# Reading a nanobody interface with a HicA family toxin

The target is a type II toxin-antitoxin system HicA family toxin from Chloroflexota: MGQKEKIIAQIRQNPQKVTFSTLEKLLTWYQFDKRPGKGSHFIFKRRTASRTFRFTIVKPHGGRKYVSAEAVDEVLQAVDELEALGLGLQD

The starting binder is a nanobody of 126 residues: QVQLQESGGGLVMTGGSLRLSCAVSGRYVDALNVAWFRQAPGKEREFVSGMRLSDGSTYSADSVKDRFTISRDKTKNTVYLQMNSLKPEDTAVYYCAASYGSGISYILIPALKAYWGQGTQVTVSS

Co-folded model of the target and the binder:
Amino acid sequence: MGQKEKIIAQIRQNPQKVTFSTLEKLLTWYQFDKRPGKGSHFIFKRRTASRTFRFTIVKPHGGRKYVSAEAVDEVLQAVDELEALGLGLQD
Amino acid sequence: QVQLQESGGGLVMTGGSLRLSCAVSGRYVDALNVAWFRQAPGKEREFVSGMRLSDGSTYSADSVKDRFTISRDKTKNTVYLQMNSLKPEDTAVYYCAASYGSGISYILIPALKAYWGQGTQVTVSS
Repeated sequence: MGQKEKIIAQIRQNPQKVTFSTLEKLLTWYQFDKRPGKGSHFIFKRRTASRTFRFTIVKPHGGRKYVSAEAVDEVLQAVDELEALGLGLQD
Repeated sequence: QVQLQESGGGLVMTGGSLRLSCAVSGRYVDALNVAWFRQAPGKEREFVSGMRLSDGSTYSADSVKDRFTISRDKTKNTVYLQMNSLKPEDTAVYYCAASYGSGISYILIPALKAYWGQGTQVTVSS
């Protein structure tokens, strides 16, 4: 099992304990572009032939380590859809 | 959104047969990898047999490959596990599970499965 697959498995097993840097890394592997938004918000976007995928994710601060589990779940759903469309990770 | 429902478990004598069914519903079903896993009491969940639905490729654990056959009825969106020559060590809860992804790990590895059924008990008595 490759390094990327190990990280994806860890995220699926524990979506409550995912750091912003880990989620950012996952989105980068899936070819999302990152742009700053307001405050601690970051916008991740990928255009495809079928649709545009877009997330606004809050980078935690003030002693918080993890992004919301809801944000992780939305990202995993997009990852699943990209894989289903043949637009997922390349060997 | 994918939903999986197992059926067909039960009690069977050593040497007997059972066919498990996994009904698959949801989006992009033909792109799924569907696999059966089993878990006996006190043991870790282990891979049994799997299929890449996009091309029909199949994979089975060595311990079952001469006795168990995975198949699909596309018209019913159902994946089957035909279990022949059953042994007491086949006793377990059997789960079907599904994921997207092109690597073989997405077929074999439980931690990469995004969707799971609730499980069906298979008990093989002597």

The site spans two helical stretches of the target, one carrying E5, I8, A9, R12 and Q13, the other D80, E81, E83, A84 and L85. Loop residues M1, G86, L89 and D91 complete it. Numbering is sequential along each chain and follows no antibody scheme.

All structures and outcomes here are computed, and none is confirmed by experiment. Each variant is compared with the template, the best design up to that point.

## 1. Y100Q+S102M

In the binder's CDR3, Y100 lies against target D80, E83 and A84, while S102 grazes target E83 and L89. Is this variant better, worse or the same?

Prediction: Much worse. It has no reliable docked position. Losing the broad aromatic ring may be responsible, but the two replacements cannot be separated.

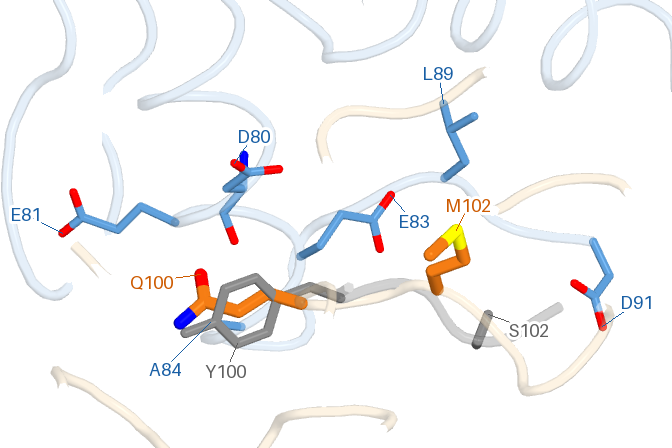
Y100Q+S102M overlaid on the template's pose near target D80, E83, A84 and L89, with old side chains gray, new ones orange and target residues blue. Only one of the repeated predictions is pictured each time, with dashes for its possible hydrogen bonds; the description keeps to bonds found in a majority of the models.

## 2. Y100V

Valine alone replaces the tyrosine covering target D80, E83 and A84. Does this undermine the template's fit?

Prediction: Yes, severely. The binding arrangement becomes uncertain. Valine is hydrophobic, but probably too short to span the same patch.

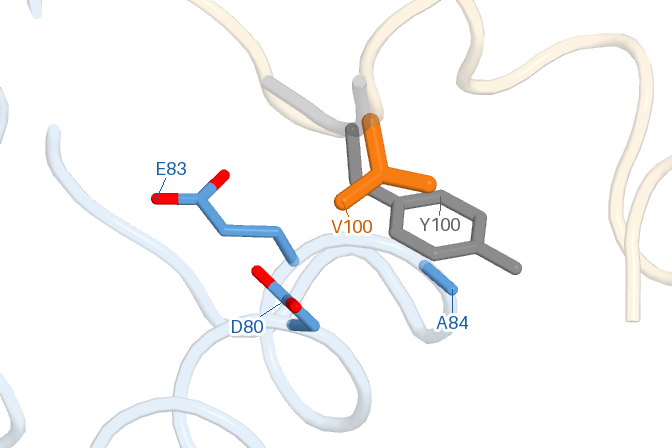
Y100V beside target D80, E83 and A84.

## 3. A31M+A111I

Binder A31, in CDR1, rests on target A84, and A111, in CDR3, meets target A9 and Q13. Is this variant a stronger or weaker binder?

Prediction: Far weaker. No dependable pose emerges. Either larger side chain could crowd a spot where an alanine sits close to a target helix.

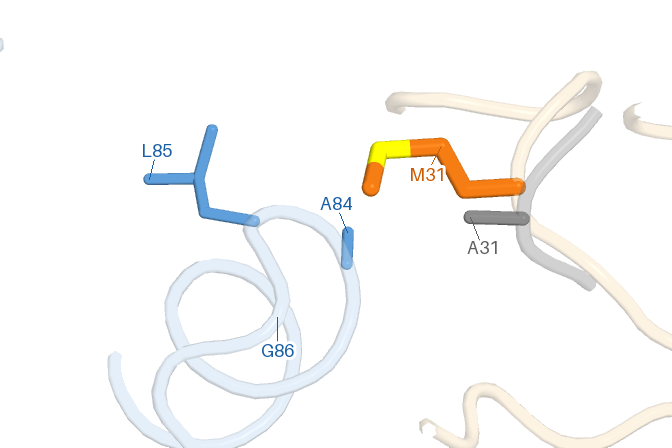
A31M near target A84, L85 and G86.

## 4. G103S

Binder G103, in CDR3, only skims target E5. Does serine here reduce binding?

Prediction: No, binding holds about level. The new hydroxyl forms a hydrogen bond with target E5, perhaps gaining little more than it costs to displace water.

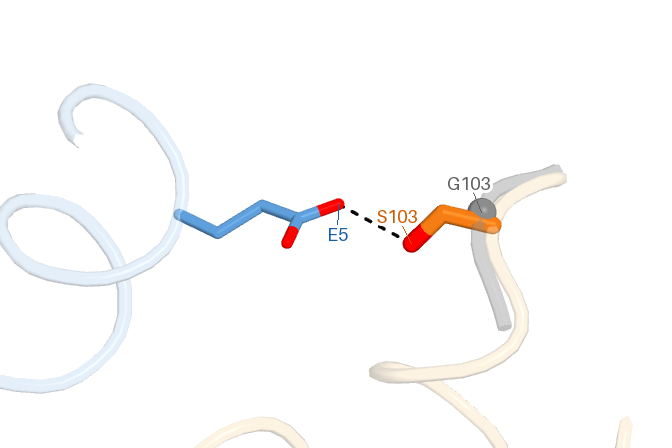
G103S beside target E5.

## 5. L112I

Binder L112, in CDR3, nestles among target M1, E5, I8 and A9. Does its isomer damage the interface?

Prediction: Yes, binding likely suffers greatly. The variant cannot be placed with confidence. Isoleucine branches closer to the backbone, so shape seems to matter here beyond size and hydrophobicity.

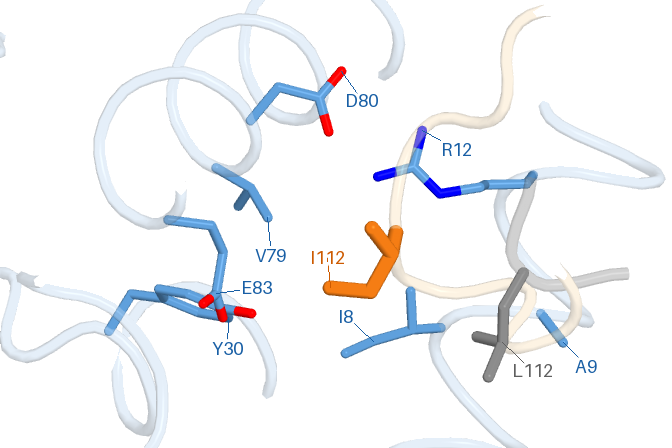
L112I overlaid on the template's pose near target I8, A9 and R12.

## 6. K113M

Binder K113, in CDR3, makes marginal contact with target R12. Does methionine improve on the template?

Prediction: Yes, binding improves. The contact with target R12 stays marginal, so new packing does not explain the gain. Removing a positive charge near an arginine may. K113M joins the template.

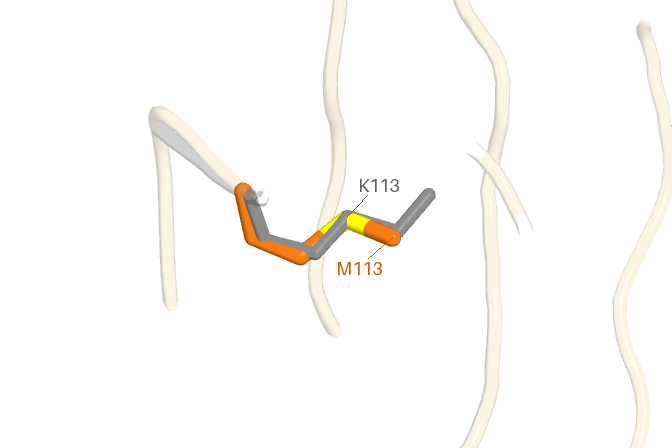
K113M, with no target residue close enough to draw.

## 7. Y28L

Binder Y28, in CDR1, covers target E81, A84 and L85. Is leucine better, worse or the same?

Prediction: Worse. Leucine keeps target A84 and L85 but loses E81. Tyrosine's longer reach and polar tip probably suit this partly acidic patch better.

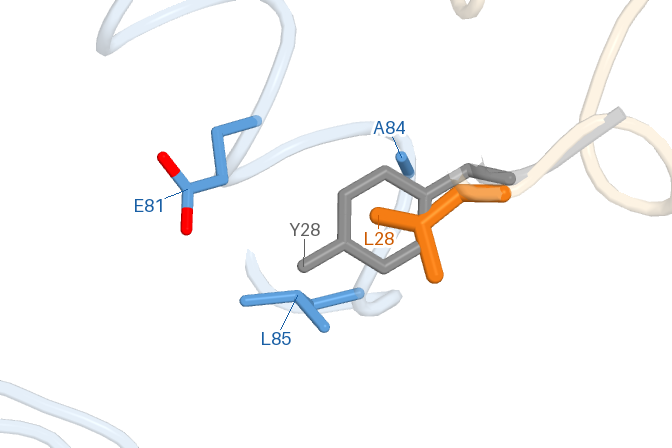
Y28L beside target E81, A84 and L85.

## 8. Y100K+S105N

Binder Y100 spans target D80, E83 and A84. In the same loop, S105 touches target M1 and hydrogen-bonds to E5. Do these replacements undermine the fit?

Prediction: Yes, badly. No trustworthy pose remains. Lysine's charge complements the nearby acids but may not make up for the ring, and asparagine could also contribute to the loss.

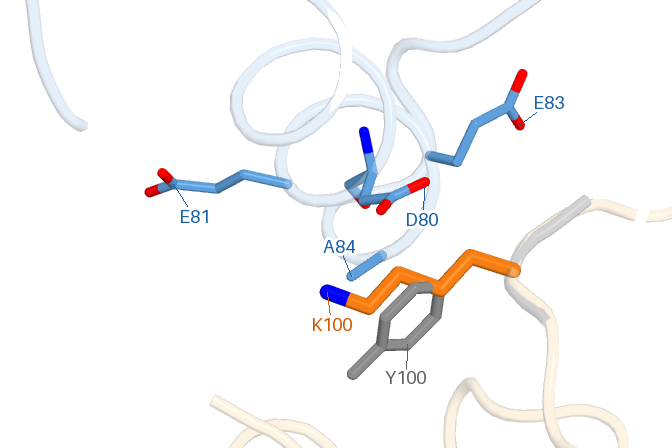
Y100K overlaid on the template's pose near target D80, E81, E83 and A84.

## 9. Y100R

Arginine takes over from the tyrosine lying across target D80, E83 and A84. Does the binder become stronger or weaker?

Prediction: Weaker. It stays docked, contacting target D80 and A84 but losing E83. Its flat, positively charged end may partly stand in for the ring.

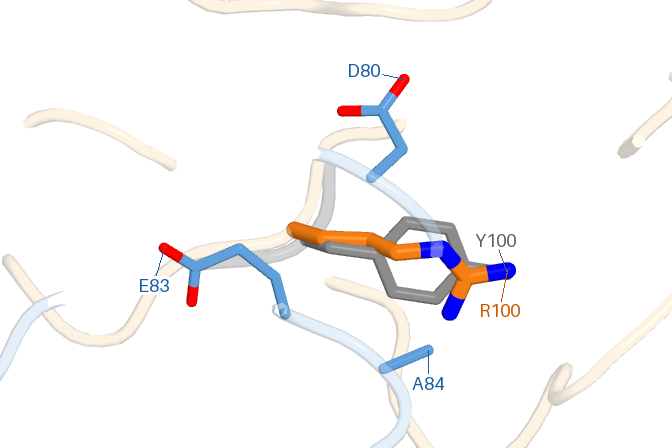
Y100R beside target D80, E83 and A84.

## 10. S102R+G103T

Binder S102 brushes target E83 and L89, and G103 brushes target E5. Does this pair reduce binding?

Prediction: No, it increases it. R102 hydrogen-bonds to the backbone of target L89. T103 both hydrogen-bonds to target E5 and presses against it, plausibly helped by the methyl group that serine lacks. Both replacements enter the template, with their individual shares unknown.

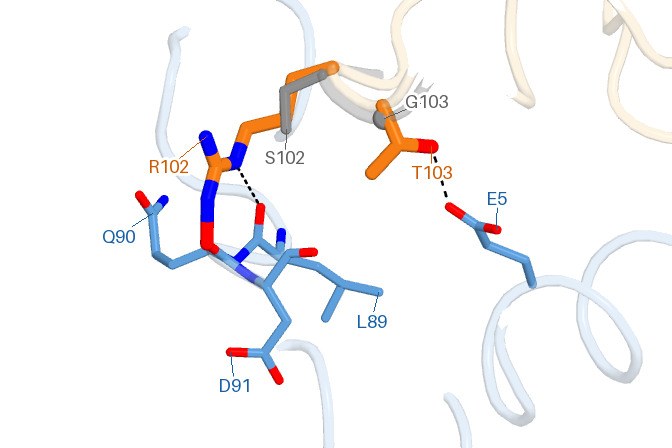
S102R+G103T near target E5, L89, Q90 and D91.

## 11. G101L+T103Y

Binder G101, in CDR3, has only a faint contact with target E83, while T103 touches and hydrogen-bonds to target E5. Does this variant damage the interface?

Prediction: Yes, binding likely suffers heavily. L101 meets target E83, Y103 bonds to target D91 instead of E5, and binder Y106 gains a hydrogen bond to E5. However, binder Y28 and S105 lose theirs to target E81 and E5, respectively. The added bulk probably shifts the loops.

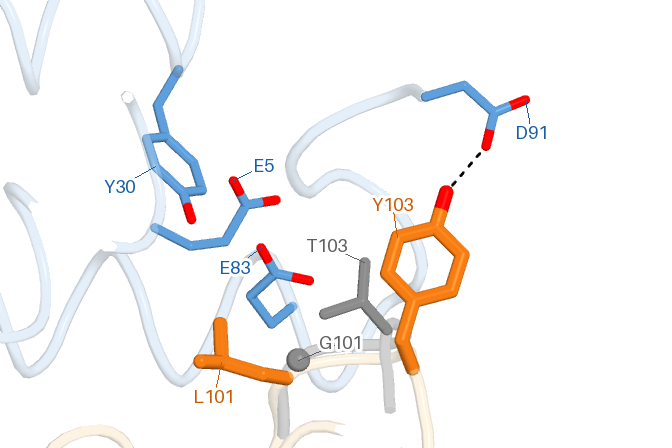
G101L+T103Y near target E5, E83 and D91.

## 12. S105T+L112V

Binder S105 touches target M1 and hydrogen-bonds to E5, and L112 sits among target M1, E5, I8 and A9. Do these replacements improve binding?

Prediction: No, it declines sharply. T105 keeps target M1 but loses the hydrogen bond, and V112 makes only glancing contacts. Binder T103, I109 and A111 also lose packing against target E5, M1 and A9, respectively. A shorter side chain at 112 may loosen the whole loop, though T105 could share the blame.

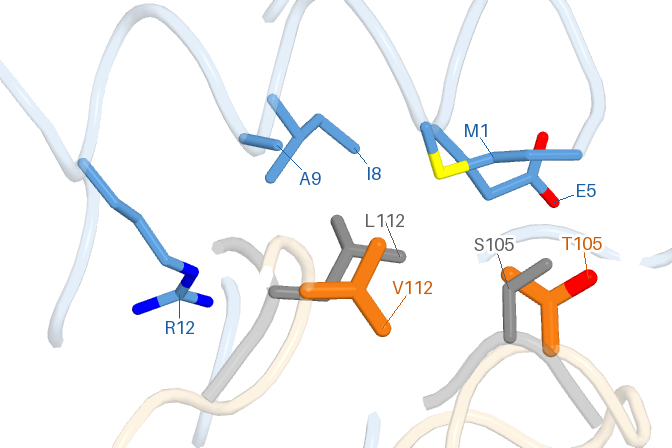
S105T+L112V near target M1, E5, I8, A9 and R12.

## 13. Y100E

Glutamate replaces the tyrosine facing target D80, E83 and A84. Is the result better, worse or the same?

Prediction: Much worse. The variant finds no convincing placement. It gives up the ring and probably adds repulsion from the target's acids.

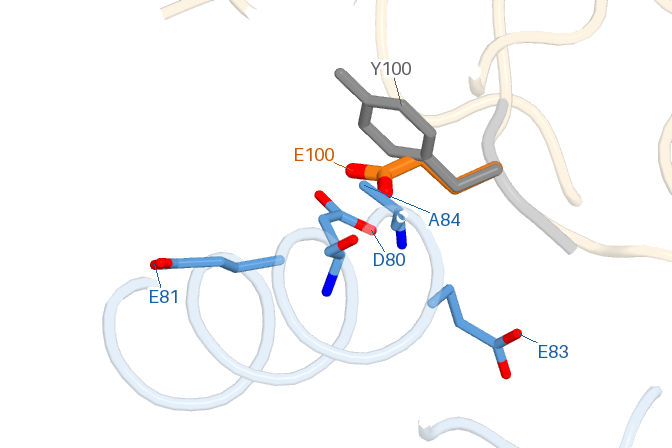
Y100E overlaid on the template's pose near target D80, E81, E83 and A84.

## 14. R102S+I109V

Binder R102 hydrogen-bonds to the backbone of target L89, and I109, also in CDR3, leans on target M1. Does shortening both undermine the template?

Prediction: No, it keeps pace. S102 gives up the bond and just brushes target E83, while V109 still reaches target M1. This suggests that T103 matters more than R102, unless V109 masks a loss. The template keeps R102 and I109.

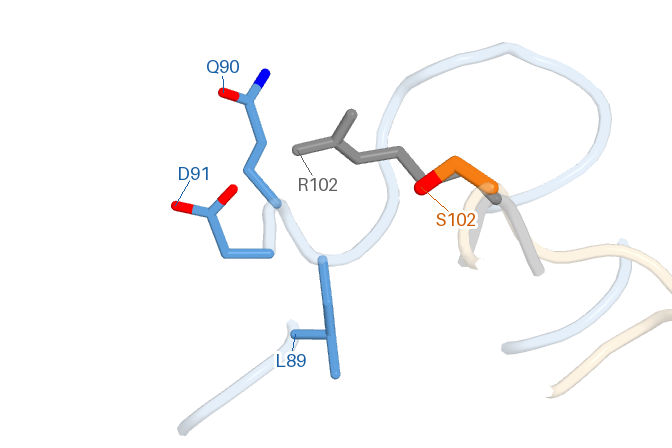
R102S near target L89, Q90 and D91.

## 15. S105Q+L112F

Binder S105 contacts target M1 and bonds to E5, while L112 meets target M1, E5, I8 and A9. Is this variant stronger or weaker?

Prediction: Far weaker. Q105 loses the hydrogen bond, and F112 retains only target E5 and A9. Binder A114 gains contact with target R12, but Y100 loses target E83 and T103 loses its hold on E5. The larger side chains seem to displace CDR3.

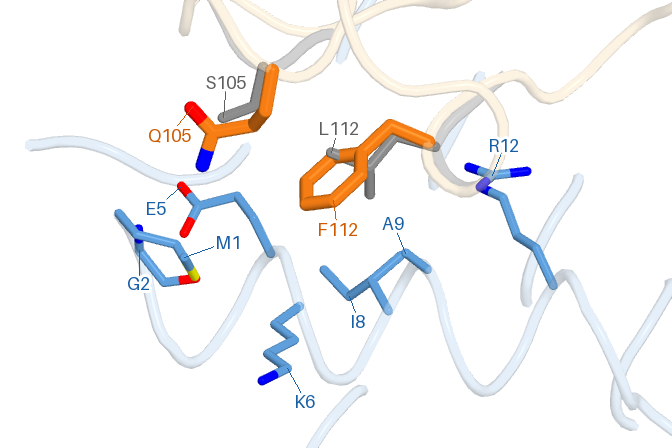
S105Q+L112F near target M1, E5, I8 and A9.

## 16. S54R+I109Y

Binder S54, in CDR2, has no consistent contact with the target, and I109 rests against target M1. Does this pair reduce binding?

Prediction: No, it increases it. R54 hydrogen-bonds to the backbone of target E83 and A84, and Y109 maintains the contact with target M1. Arginine plausibly suits the exposed carbonyls near a helix's end, although neither replacement is tested alone. Both pass into the template.

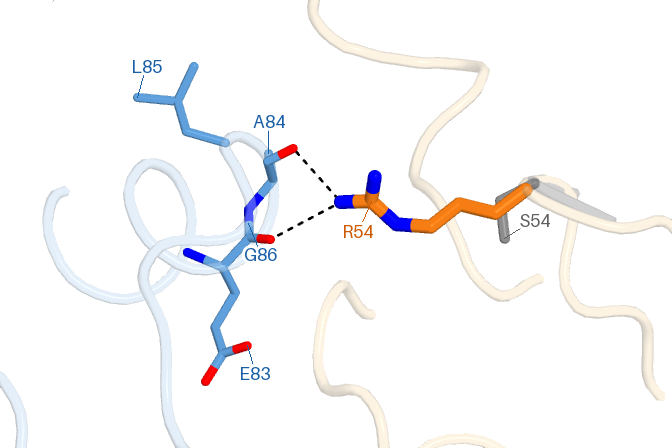
S54R near target E83, A84, L85 and G86.

## 17. M113R

Binder M113 lies at the edge of contact with target R12. Does arginine damage the interface?

Prediction: Yes, binding likely suffers a great deal. R113 still only grazes target R12. Binder Y115 gains a hydrogen bond to target D80, while R54 loses its bond to target E83. Methionine outperforms both lysine and arginine here, which fits charge repulsion, though the contacts do not explain so large a drop.

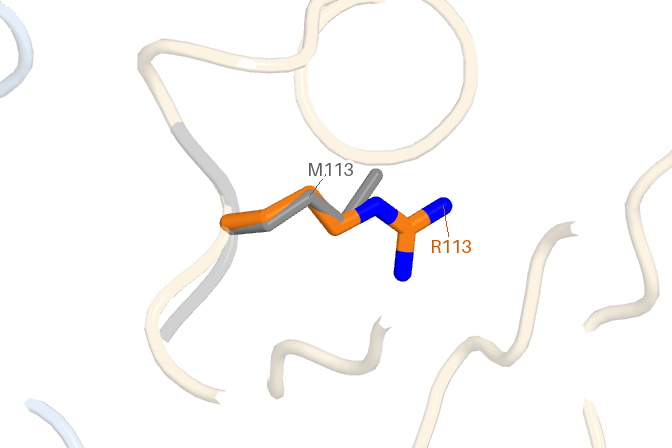
M113R, with no target residue near enough to show.

## 18. L112Y+Y115N

Binder L112 fits against target M1, E5, I8 and A9, and Y115, in CDR3, now only brushes target D80. Does this variant improve binding?

Prediction: No, it declines steeply. Y112 keeps only target E5 and A9, and N115 has no lasting contact. Binder S105 loses its bond to target E5, and Y109 loses target M1. As with phenylalanine, a ring at 112 probably fits poorly, though N115 may contribute.

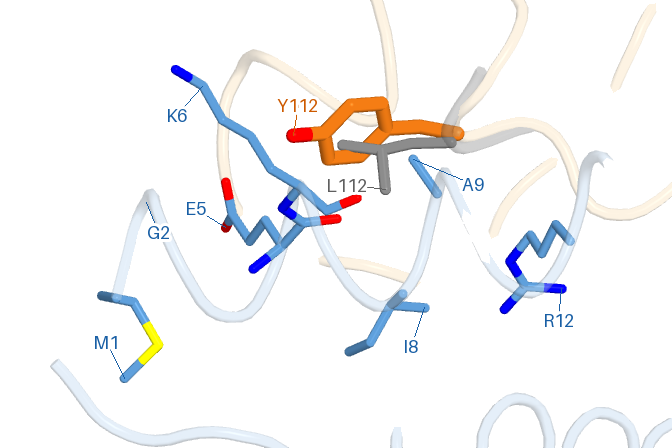
L112Y near target M1, E5, I8 and A9.

## What the predictions favor

The best design carries S54R+S102R+G103T+I109Y+K113M: QVQLQESGGGLVMTGGSLRLSCAVSGRYVDALNVAWFRQAPGKEREFVSGMRLRDGSTYSADSVKDRFTISRDKTKNTVYLQMNSLKPEDTAVYYCAASYGRTISYILYPALMAYWGQGTQVTVSS

Its modelled interface is confident, and it is predicted to bind far better than the starting nanobody.

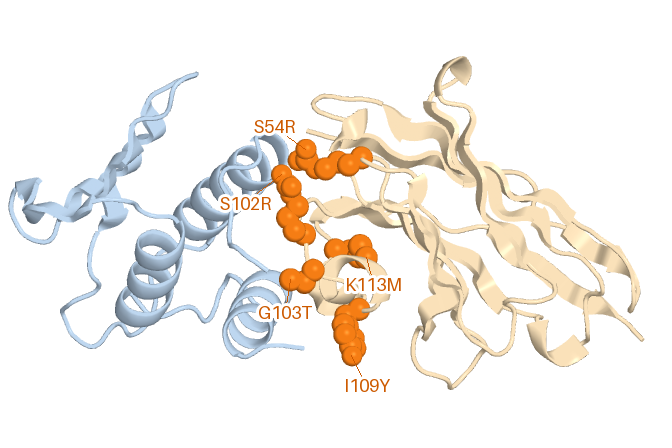
The final complex, with the target pale blue, the binder pale orange and side chains that differ from the start as orange spheres.

The predictions favor tyrosine at binder position 100, across target D80, E83 and A84, and leucine at 112, among target M1, E5, I8 and A9. Every variant altering either fares worse, even those offering a complementary charge or an isomer. Tyrosine is also preferred to leucine at 28, where it reaches target E81 as well as A84 and L85.

Around target E5, the favored arrangement has small hydroxyl side chains at binder positions 103 and 105, with Y106 alongside. Arginine at 54 reaches the backbone of target E83 and A84, and neutral methionine suits 113. Positions 102 and 109 appear more tolerant, with valine, isoleucine and tyrosine at 109 all touching target M1.

The predictions argue against positive charge at binder position 113 and negative charge at 100. They also disfavor enlarging A31 and A111 together, or placing bulky residues at both 101 and 103.